Scientist: The target is a phospholipid/glycerol acyltransferase domain-containing protein from unclassified Candidatus Omnitrophota.

Target sequence: MLYEILKPVAVLLVKLLFRIEIKGKEKIPQKGGFILASNHLSYLDPIILGVASPQKLYFLAKKELFTNKLFASLVKRLGAIPLKREKTEVSTFKTAIKILREDKPLVIFPQGKRSYQINELKKGVGFLFKKTEVPIIVAKIRGSEKVLPPGKKFIRLGKIKIKFASLKGVKKEEEIETICSKLSHQLKSL

Starting nanobody, numbered sequentially like the target: QVQLVESGGGLVQAGGSLRLSCAASGFTSFTPNTYWYRQAPGKEREWVAAINKFDGKAEYADSVKGRFTISRDNAKNTVYLQMNSLKPEDTAVYYCYVLKFYEYWGQGTQVTVSA

Co-folded model of the target and the binder:
Amino acid sequence: MLYEILKPVAVLLVKLLFRIEIKGKEKIPQKGGFILASNHLSYLDPIILGVASPQKLYFLAKKELFTNKLFASLVKRLGAIPLKREKTEVSTFKTAIKILREDKPLVIFPQGKRSYQINELKKGVGFLFKKTEVPIIVAKIRGSEKVLPPGKKFIRLGKIKIKFASLKGVKKEEEIETICSKLSHQLKSL
Amino acid sequence: QVQLVESGGGLVQAGGSLRLSCAASGFTSFTPNTYWYRQAPGKEREWVAAINKFDGKAEYADSVKGRFTISRDNAKNTVYLQMNSLKPEDTAVYYCYVLKFYEYWGQGTQVTVSA
Repeated sequence: MLYEILKPVAVLLVKLLFRIEIKGKEKIPQKGGFILASNHLSYLDPIILGVASPQKLYFLAKKELFTNKLFASLVKRLGAIPLKREKTEVSTFKTAIKILREDKPLVIFPQGKRSYQINELKKGVGFLFKKTEVPIIVAKIRGSEKVLPPGKKFIRLGKIKIKFASLKGVKKEEEIETICSKLSHQLKSL
Repeated sequence: QVQLVESGGGLVQAGGSLRLSCAASGFTSFTPNTYWYRQAPGKEREWVAAINKFDGKAEYADSVKGRFTISRDNAKNTVYLQMNSLKPEDTAVYYCYVLKFYEYWGQGTQVTVSA
């Protein structure tokens, strides 16, 4: 209910303020769980992805984001899922697998943090792909770093572009490192 | 290699029933969630029902809730859509859909509901 009300408002605001340009939206499955692997340049990126996606997207977020009960309730309804206080690789993967097996699309930022550099991808996307057998959709966001740069608190006007594509040439038989290399390459080329 | 084959469509009068089948083959160890979609002439394809492999939970579009029932026979790797109390607005081509590594669609089966 709250998501269905807030999304049209967010779509309007993002279109008016940022003149969002979306390419490849048809590559996003209408139903079912998938991994949305995106670069990450701004605190706004989850919102931008959510506006662009036809499905509600889910995100793993630091436990600290959920300390205020009112704010925590809001972000949980928008798809944010709290990580445990002591983030371990095993605990994070178990949560991600559960989300994907519940037919929920999961956003993953393979770099693990906001960065202009895509060279340091975590192997977690490849593991999740092999374990859950869901598709990988690649998203490239441009311009969000100009609108809300890391470490800044004021939103600026600017144009945001986003491209979606299916991850090319991956099969479950491939090694995790190969899958992650193909993801890194496709993120750079989009 | 992966195939989805729908069957069971046909012509039926309003208020009648049909049972659609989706036989899946070519999937290996993990049977994915299965969805039914439909597309009426001149309209976009719309979701109708889904069944979750892990917990067997069924979900339905509001337009078919209470009239349609989705079920699965794991031994036959087949998913069914029981359609009751059919209305003329249910007239469409019905598609079976599976999302695993890729999107897979069946060829579709025509359902026509006459007044």

Colleague: All the structures and binding outcomes here come from computation, not measurement.

Scientist: Is the F101N variant predicted to be a poorer binder than the starting sequence?

Colleague: Yes, a poorer binder. Phe101 in CDR3 rests against the target's Phe129, Glu133 and Lys172, and forms a backbone-to-backbone hydrogen bond with Glu133. With Asn, no reliable complex emerges. A small amide probably cannot cover the surface the ring does.

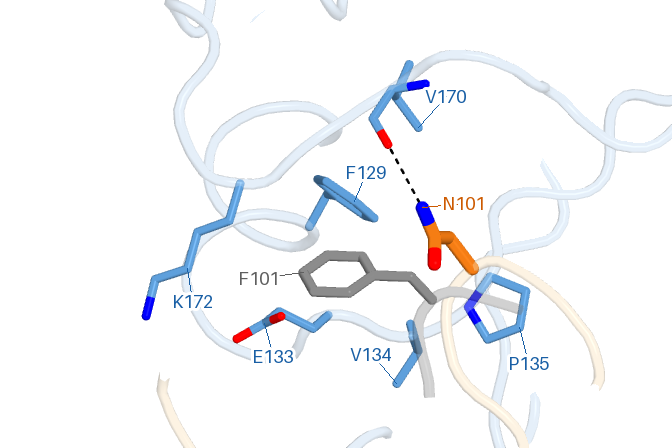
F101N near the target's Phe129, Glu133 and Lys172, with the old side chain gray, the new one orange and target residues blue. Only one of the repeated predictions is pictured each time, with dashes for its possible hydrogen bonds; the text follows the consensus of the predictions, so the two can differ.

Scientist: Is N52W predicted to improve on the parent sequence?

Colleague: No, it is a step backward. Asn52 in CDR2 hydrogen-bonds to the backbone of the target's Arg101. Trp leaves the binding mode uncertain, perhaps because its bulk disrupts that close polar contact.

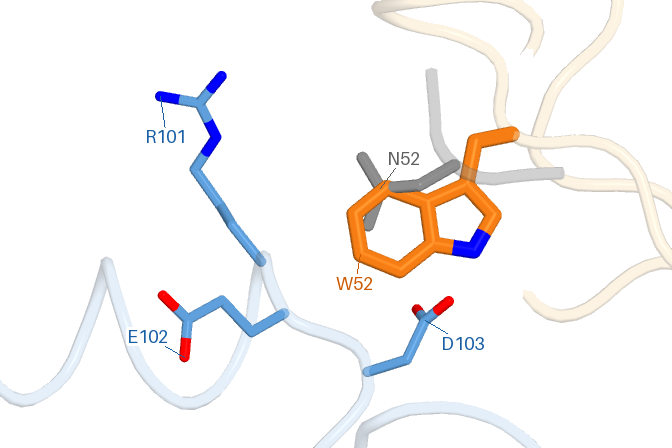
N52W beside the target's Arg101, Glu102 and Asp103.

Scientist: What about F54I? Is it worth making?

Colleague: Probably not; binding is predicted to fall. Phe54 in CDR2 lies against the target's Arg101, and the Ile variant has no dependable placement. A flat ring can stack on arginine, which a branched aliphatic chain may not imitate.

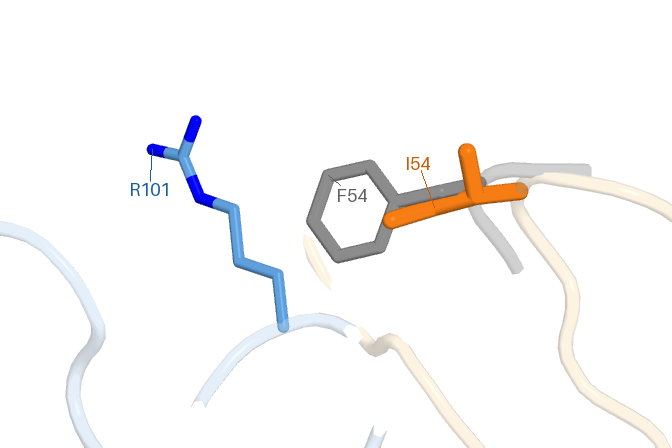
F54I beside the target's Arg101.

Scientist: Where does F101P land relative to the parent sequence?

Colleague: Below it in the predictions, with no convincing complex. Proline removes the ring that meets the target's Phe129, Glu133 and Lys172. It also lacks a backbone NH and constrains the loop, which could upset the backbone pairing with Glu133.

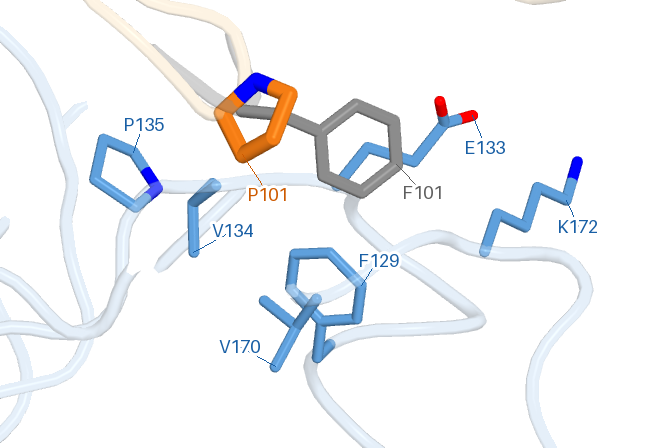
F101P near the target's Phe129, Glu133 and Lys172.

Scientist: Is F54Y expected to increase affinity?

Colleague: Yes, a large increase is expected, and this variant becomes the parent sequence. Tyr54 leans on the target's Arg101 just as Phe did. Elsewhere, the binder's Arg45 and Trp47 gain backbone hydrogen bonds to the target's Gln30, while the binder's Tyr35 trades its hydrogen bond to the target's Gly32 backbone for a packing contact. The whole binder may sit better, but the local contacts do not explain so large a gain.

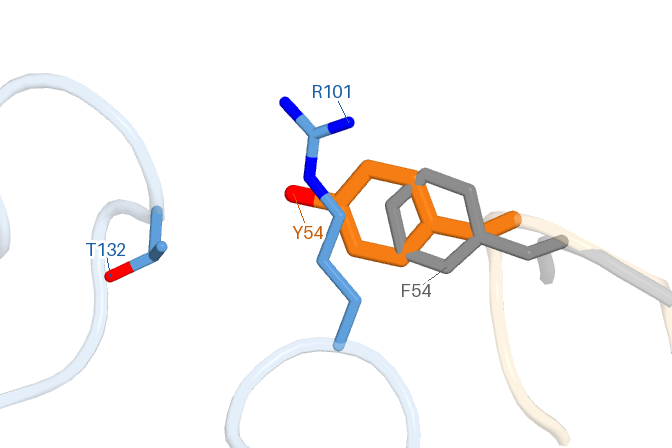
F54Y with the target's Arg101 and Thr132.

Scientist: Does Y54H leave binding intact?

Colleague: No, it severely impairs predicted binding, and the binder's position becomes unclear. Histidine is aromatic too, but its smaller, more polar ring may be a poor partner for the target's Arg101.

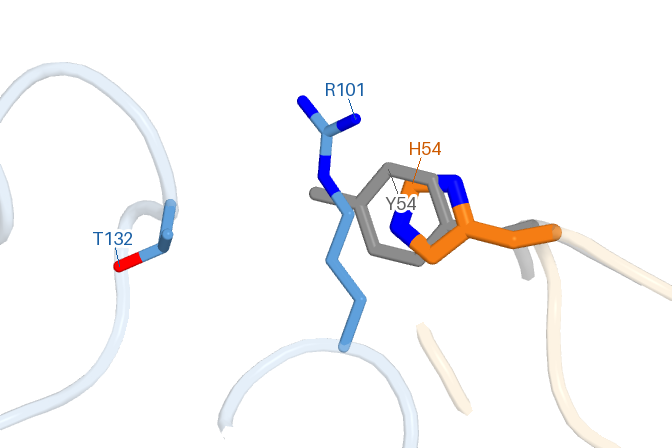
Y54H with the target's Arg101 and Thr132.

Scientist: Is the K100Y variant a poorer binder than the parent sequence?

Colleague: No, it is predicted to be a better one, so the swap is carried forward. Lys100 in CDR3 both touches the target's Glu133 and forms a salt bridge with it. Tyr keeps the contact without the charge, and the binder's Trp47 loses its hydrogen bond to the target's Gln30. An exposed salt bridge often contributes little, so a ring may serve as well, though the contacts do not show why it does better.

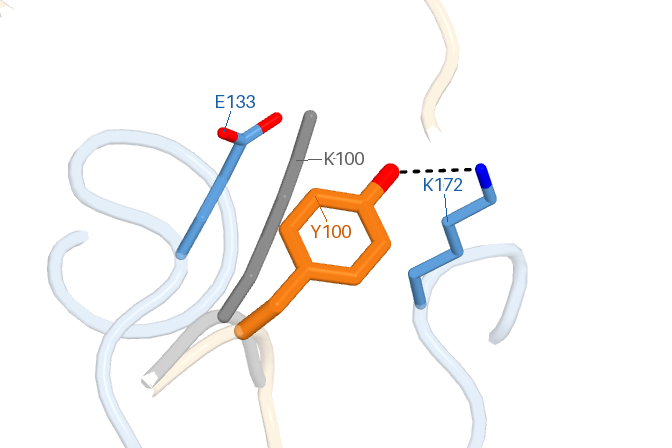
K100Y near the target's Glu133 and Lys172.

Scientist: Would Y54N be an improvement?

Colleague: No, it is predicted to be a big step backward, without a trustworthy complex. Asn takes away the ring lying against the target's Arg101. Together with Ile and His, this suggests the site favors a six-membered aromatic ring.

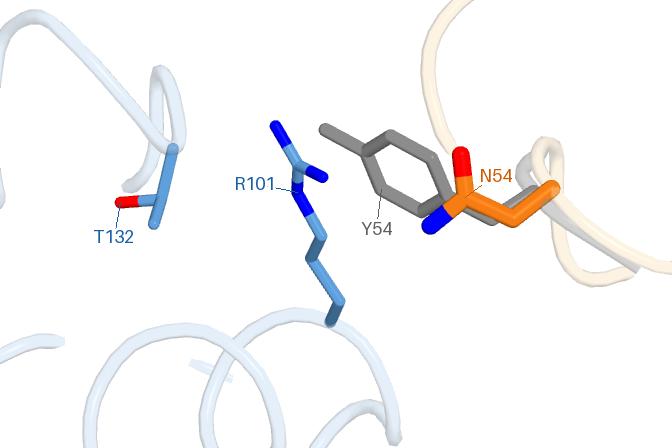
Y54N laid onto the earlier design's pose, with the target's Arg101 and Thr132.

Scientist: Is E59F worth making?

Colleague: Probably not; predicted binding falls steeply. Glu59 in CDR2 forms a salt bridge with the target's Lys31, though it also sits near the like-charged Asp103. Phe would remove both the attraction and the repulsion, and it yields no settled complex. A bulky nonpolar ring may not suit these charged surroundings.

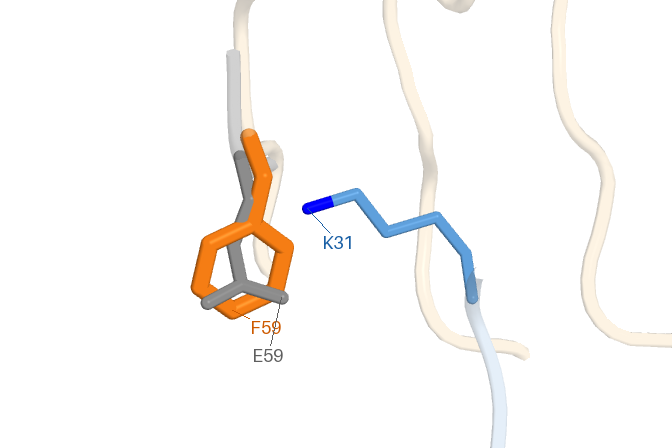
E59F beside the target's Lys31.

Scientist: Where does F101R land?

Colleague: Far below the parent sequence in predicted binding. The binder's new Arg still meets the target's Phe129 and Glu133, keeps the backbone hydrogen bond and adds a salt bridge to Glu133. But its contact with the target's Lys172 goes. The binder's Tyr37 also loses touch with the target's Gln30, and the binder's Lys53 loses its own salt bridge to Glu133. As with Asn and Pro, the likely lesson is that this patch prefers the Phe ring.

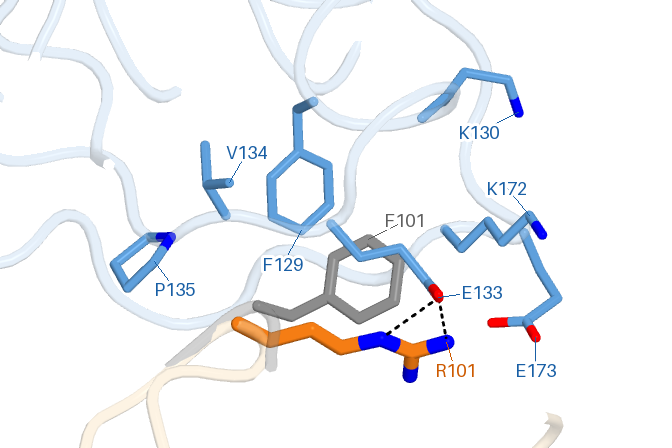
F101R among the target's Phe129, Glu133 and Lys172.

Scientist: Is Y102N expected to increase affinity?

Colleague: No, little change is expected, and the parent sequence stays. Tyr102 in CDR3 rests on the target's Val170 and hydrogen-bonds to its backbone. Asn gives up both and only grazes the target's Pro135, so those contacts seem dispensable.

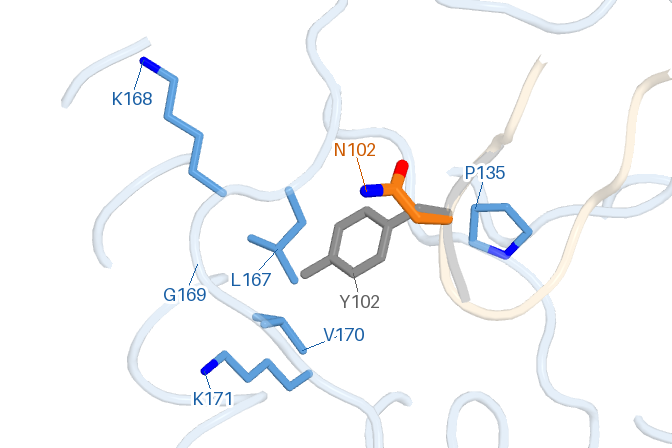
Y102N near the target's Pro135 and Val170.

Scientist: Does Y102L leave binding intact?

Colleague: Yes, predicted binding is essentially untouched, and Tyr stays. Leu also loses the contacts with the target's Val170 and merely brushes Pro135. Polar and nonpolar replacements fare alike, suggesting this position carries little of the interface.

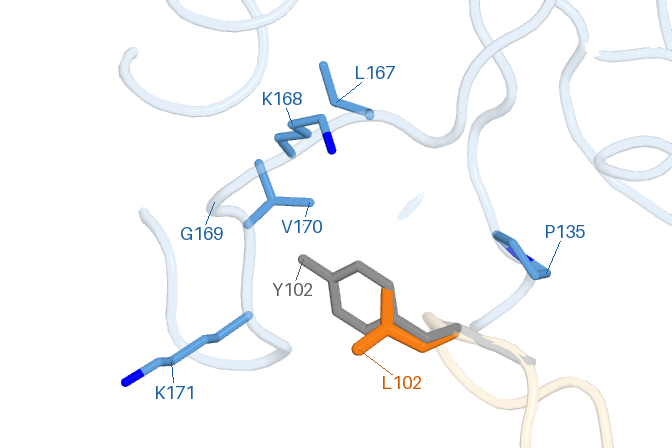
Y102L near the target's Pro135 and Val170.

Scientist: Is the N33Y variant a poorer binder?

Colleague: Yes, a much poorer one by prediction. Asn33 in CDR1 hydrogen-bonds to the target's Asp103, and with Tyr no clear binding mode remains. Tyr can donate a hydrogen bond too, but its length probably misplaces the donor or crowds the site.

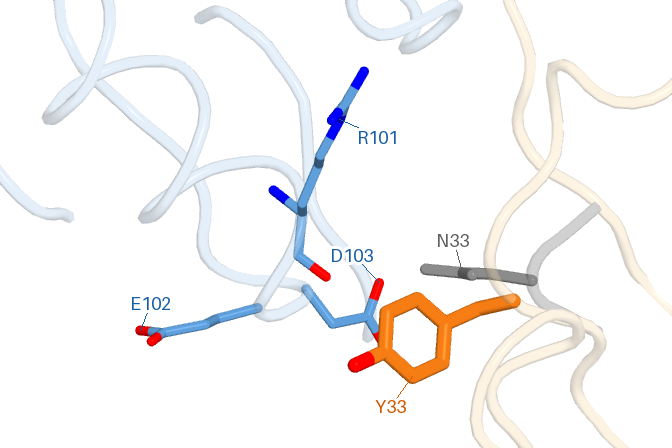
N33Y laid onto the earlier design's pose, near the target's Arg101, Glu102 and Asp103.

Scientist: Is Y100H predicted to be an improvement?

Colleague: No, it is roughly equal and is not adopted. His sits against the target's Glu133 as Tyr does, so either ring appears adequate here, unlike at binder position 54.

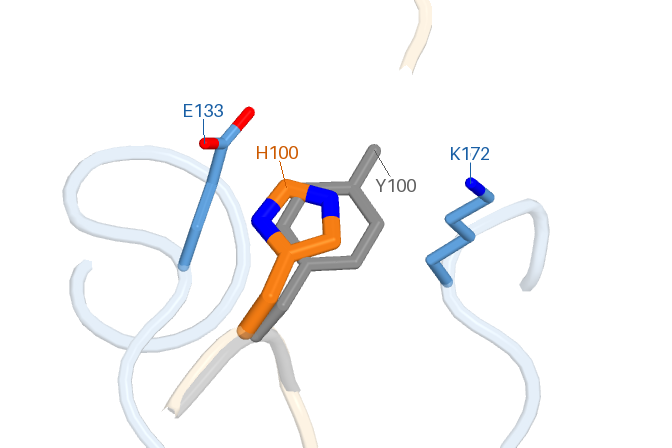
Y100H near the target's Glu133 and Lys172.

Scientist: And Y97S, is that worth making?

Colleague: Probably, yes. A gain in binding is predicted, and it becomes the parent sequence. Tyr97, at the base of CDR3, only skims the target's Pro29 and Lys31. Ser makes no lasting contact, but the binder's Glu103 now rests against Pro29. Removing a bulky, little-used side chain may let the loop settle closer.

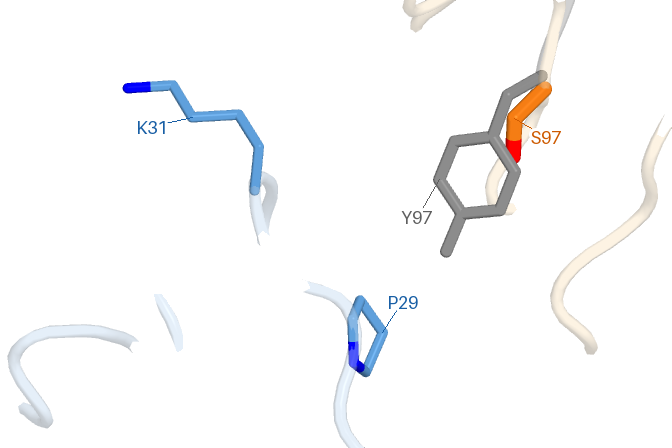
Y97S near the target's Pro29 and Lys31.

Scientist: Where does Y35F land relative to the new parent sequence?

Colleague: On par in the predictions, so Tyr stays. Tyr35 in CDR1 contacts the target's Lys31, Gly32 and Asp103, and hydrogen-bonds to Asp103. Phe keeps only the Lys31 and Gly32 contacts. The binder's Glu59 also loses both its salt bridge to Lys31 and its unfavorable closeness to Asp103, changes that may offset each other. The hydroxyl appears optional.

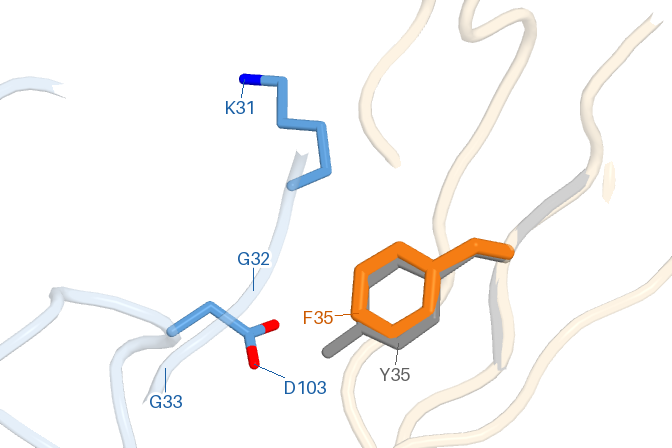
Y35F with the target's Lys31, Gly32 and Asp103.

Scientist: With Ser97 now in the binder, is Y102L expected to increase affinity?

Colleague: No, again no real change is expected, and it is not kept. Leu exchanges the contacts with the target's Val170 for a faint touch on Pro135. A hydrogen bond that the binder's Tyr100 makes to the target's Lys172 in this parent sequence also disappears, at no apparent cost.

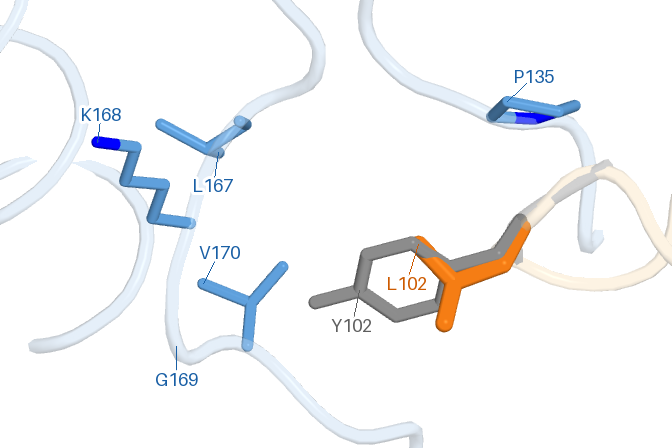
Y102L near the target's Pro135, Leu167 and Val170.

Scientist: Does Y35D leave binding intact?

Colleague: No, predicted binding suffers badly, and no credible complex forms. Asp removes the ring that covers the target's Lys31 and Gly32 and brings a negative charge toward its Asp103. Since Phe is tolerated, the lost ring or the added charge is a likelier cause than the missing hydroxyl.

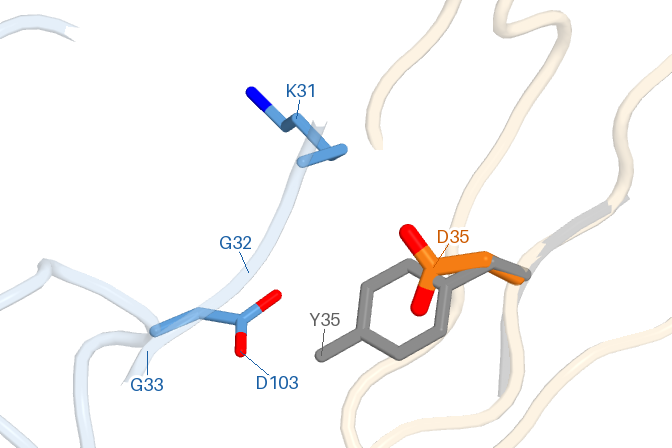
Y35D laid onto the earlier design's pose, with the target's Lys31, Gly32 and Asp103.

Scientist: Which design is best overall?

Colleague: The one carrying F54Y, K100Y and Y97S. It is predicted to bind far better than the starting nanobody, with a confidently modelled interface.

Final sequence: QVQLVESGGGLVQAGGSLRLSCAASGFTSFTPNTYWYRQAPGKEREWVAAINKYDGKAEYADSVKGRFTISRDNAKNTVYLQMNSLKPEDTAVYYCSVLYFYEYWGQGTQVTVSA

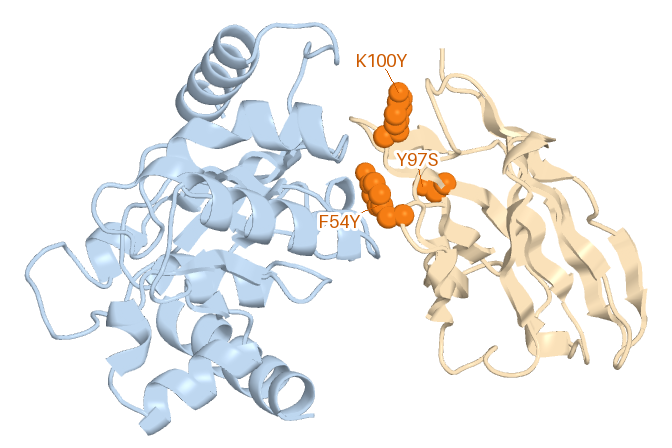
The whole final complex, with the target pale blue, the binder pale orange and the side chains that differ from the start as orange spheres.

Scientist: So what does this target want from a binder?

Colleague: The predictions favor aromatic rings at three binder positions: Tyr54 against the target's Arg101, Phe101 against its Phe129, Glu133 and Lys172, and Tyr or Phe at 35 over its Lys31 and Gly32. They also favor keeping the binder's polar Asn33, Asn52 and Glu59, which face the target's Asp103, Arg101 backbone and Lys31, although only one bulky replacement is tested at each.

At binder position 100, Tyr is favored over Lys, and His does about as well as Tyr. A small Ser is favored over Tyr at 97, while 102 accepts Tyr, Asn or Leu.

The predictions argue against large aromatics at 33, 52 and 59, Asp at 35, Ile, His or Asn at 54, and Asn, Pro or Arg at 101. At the target's Glu133, they favor rings over positive charges at binder positions 100 and 101, even though those charges form salt bridges.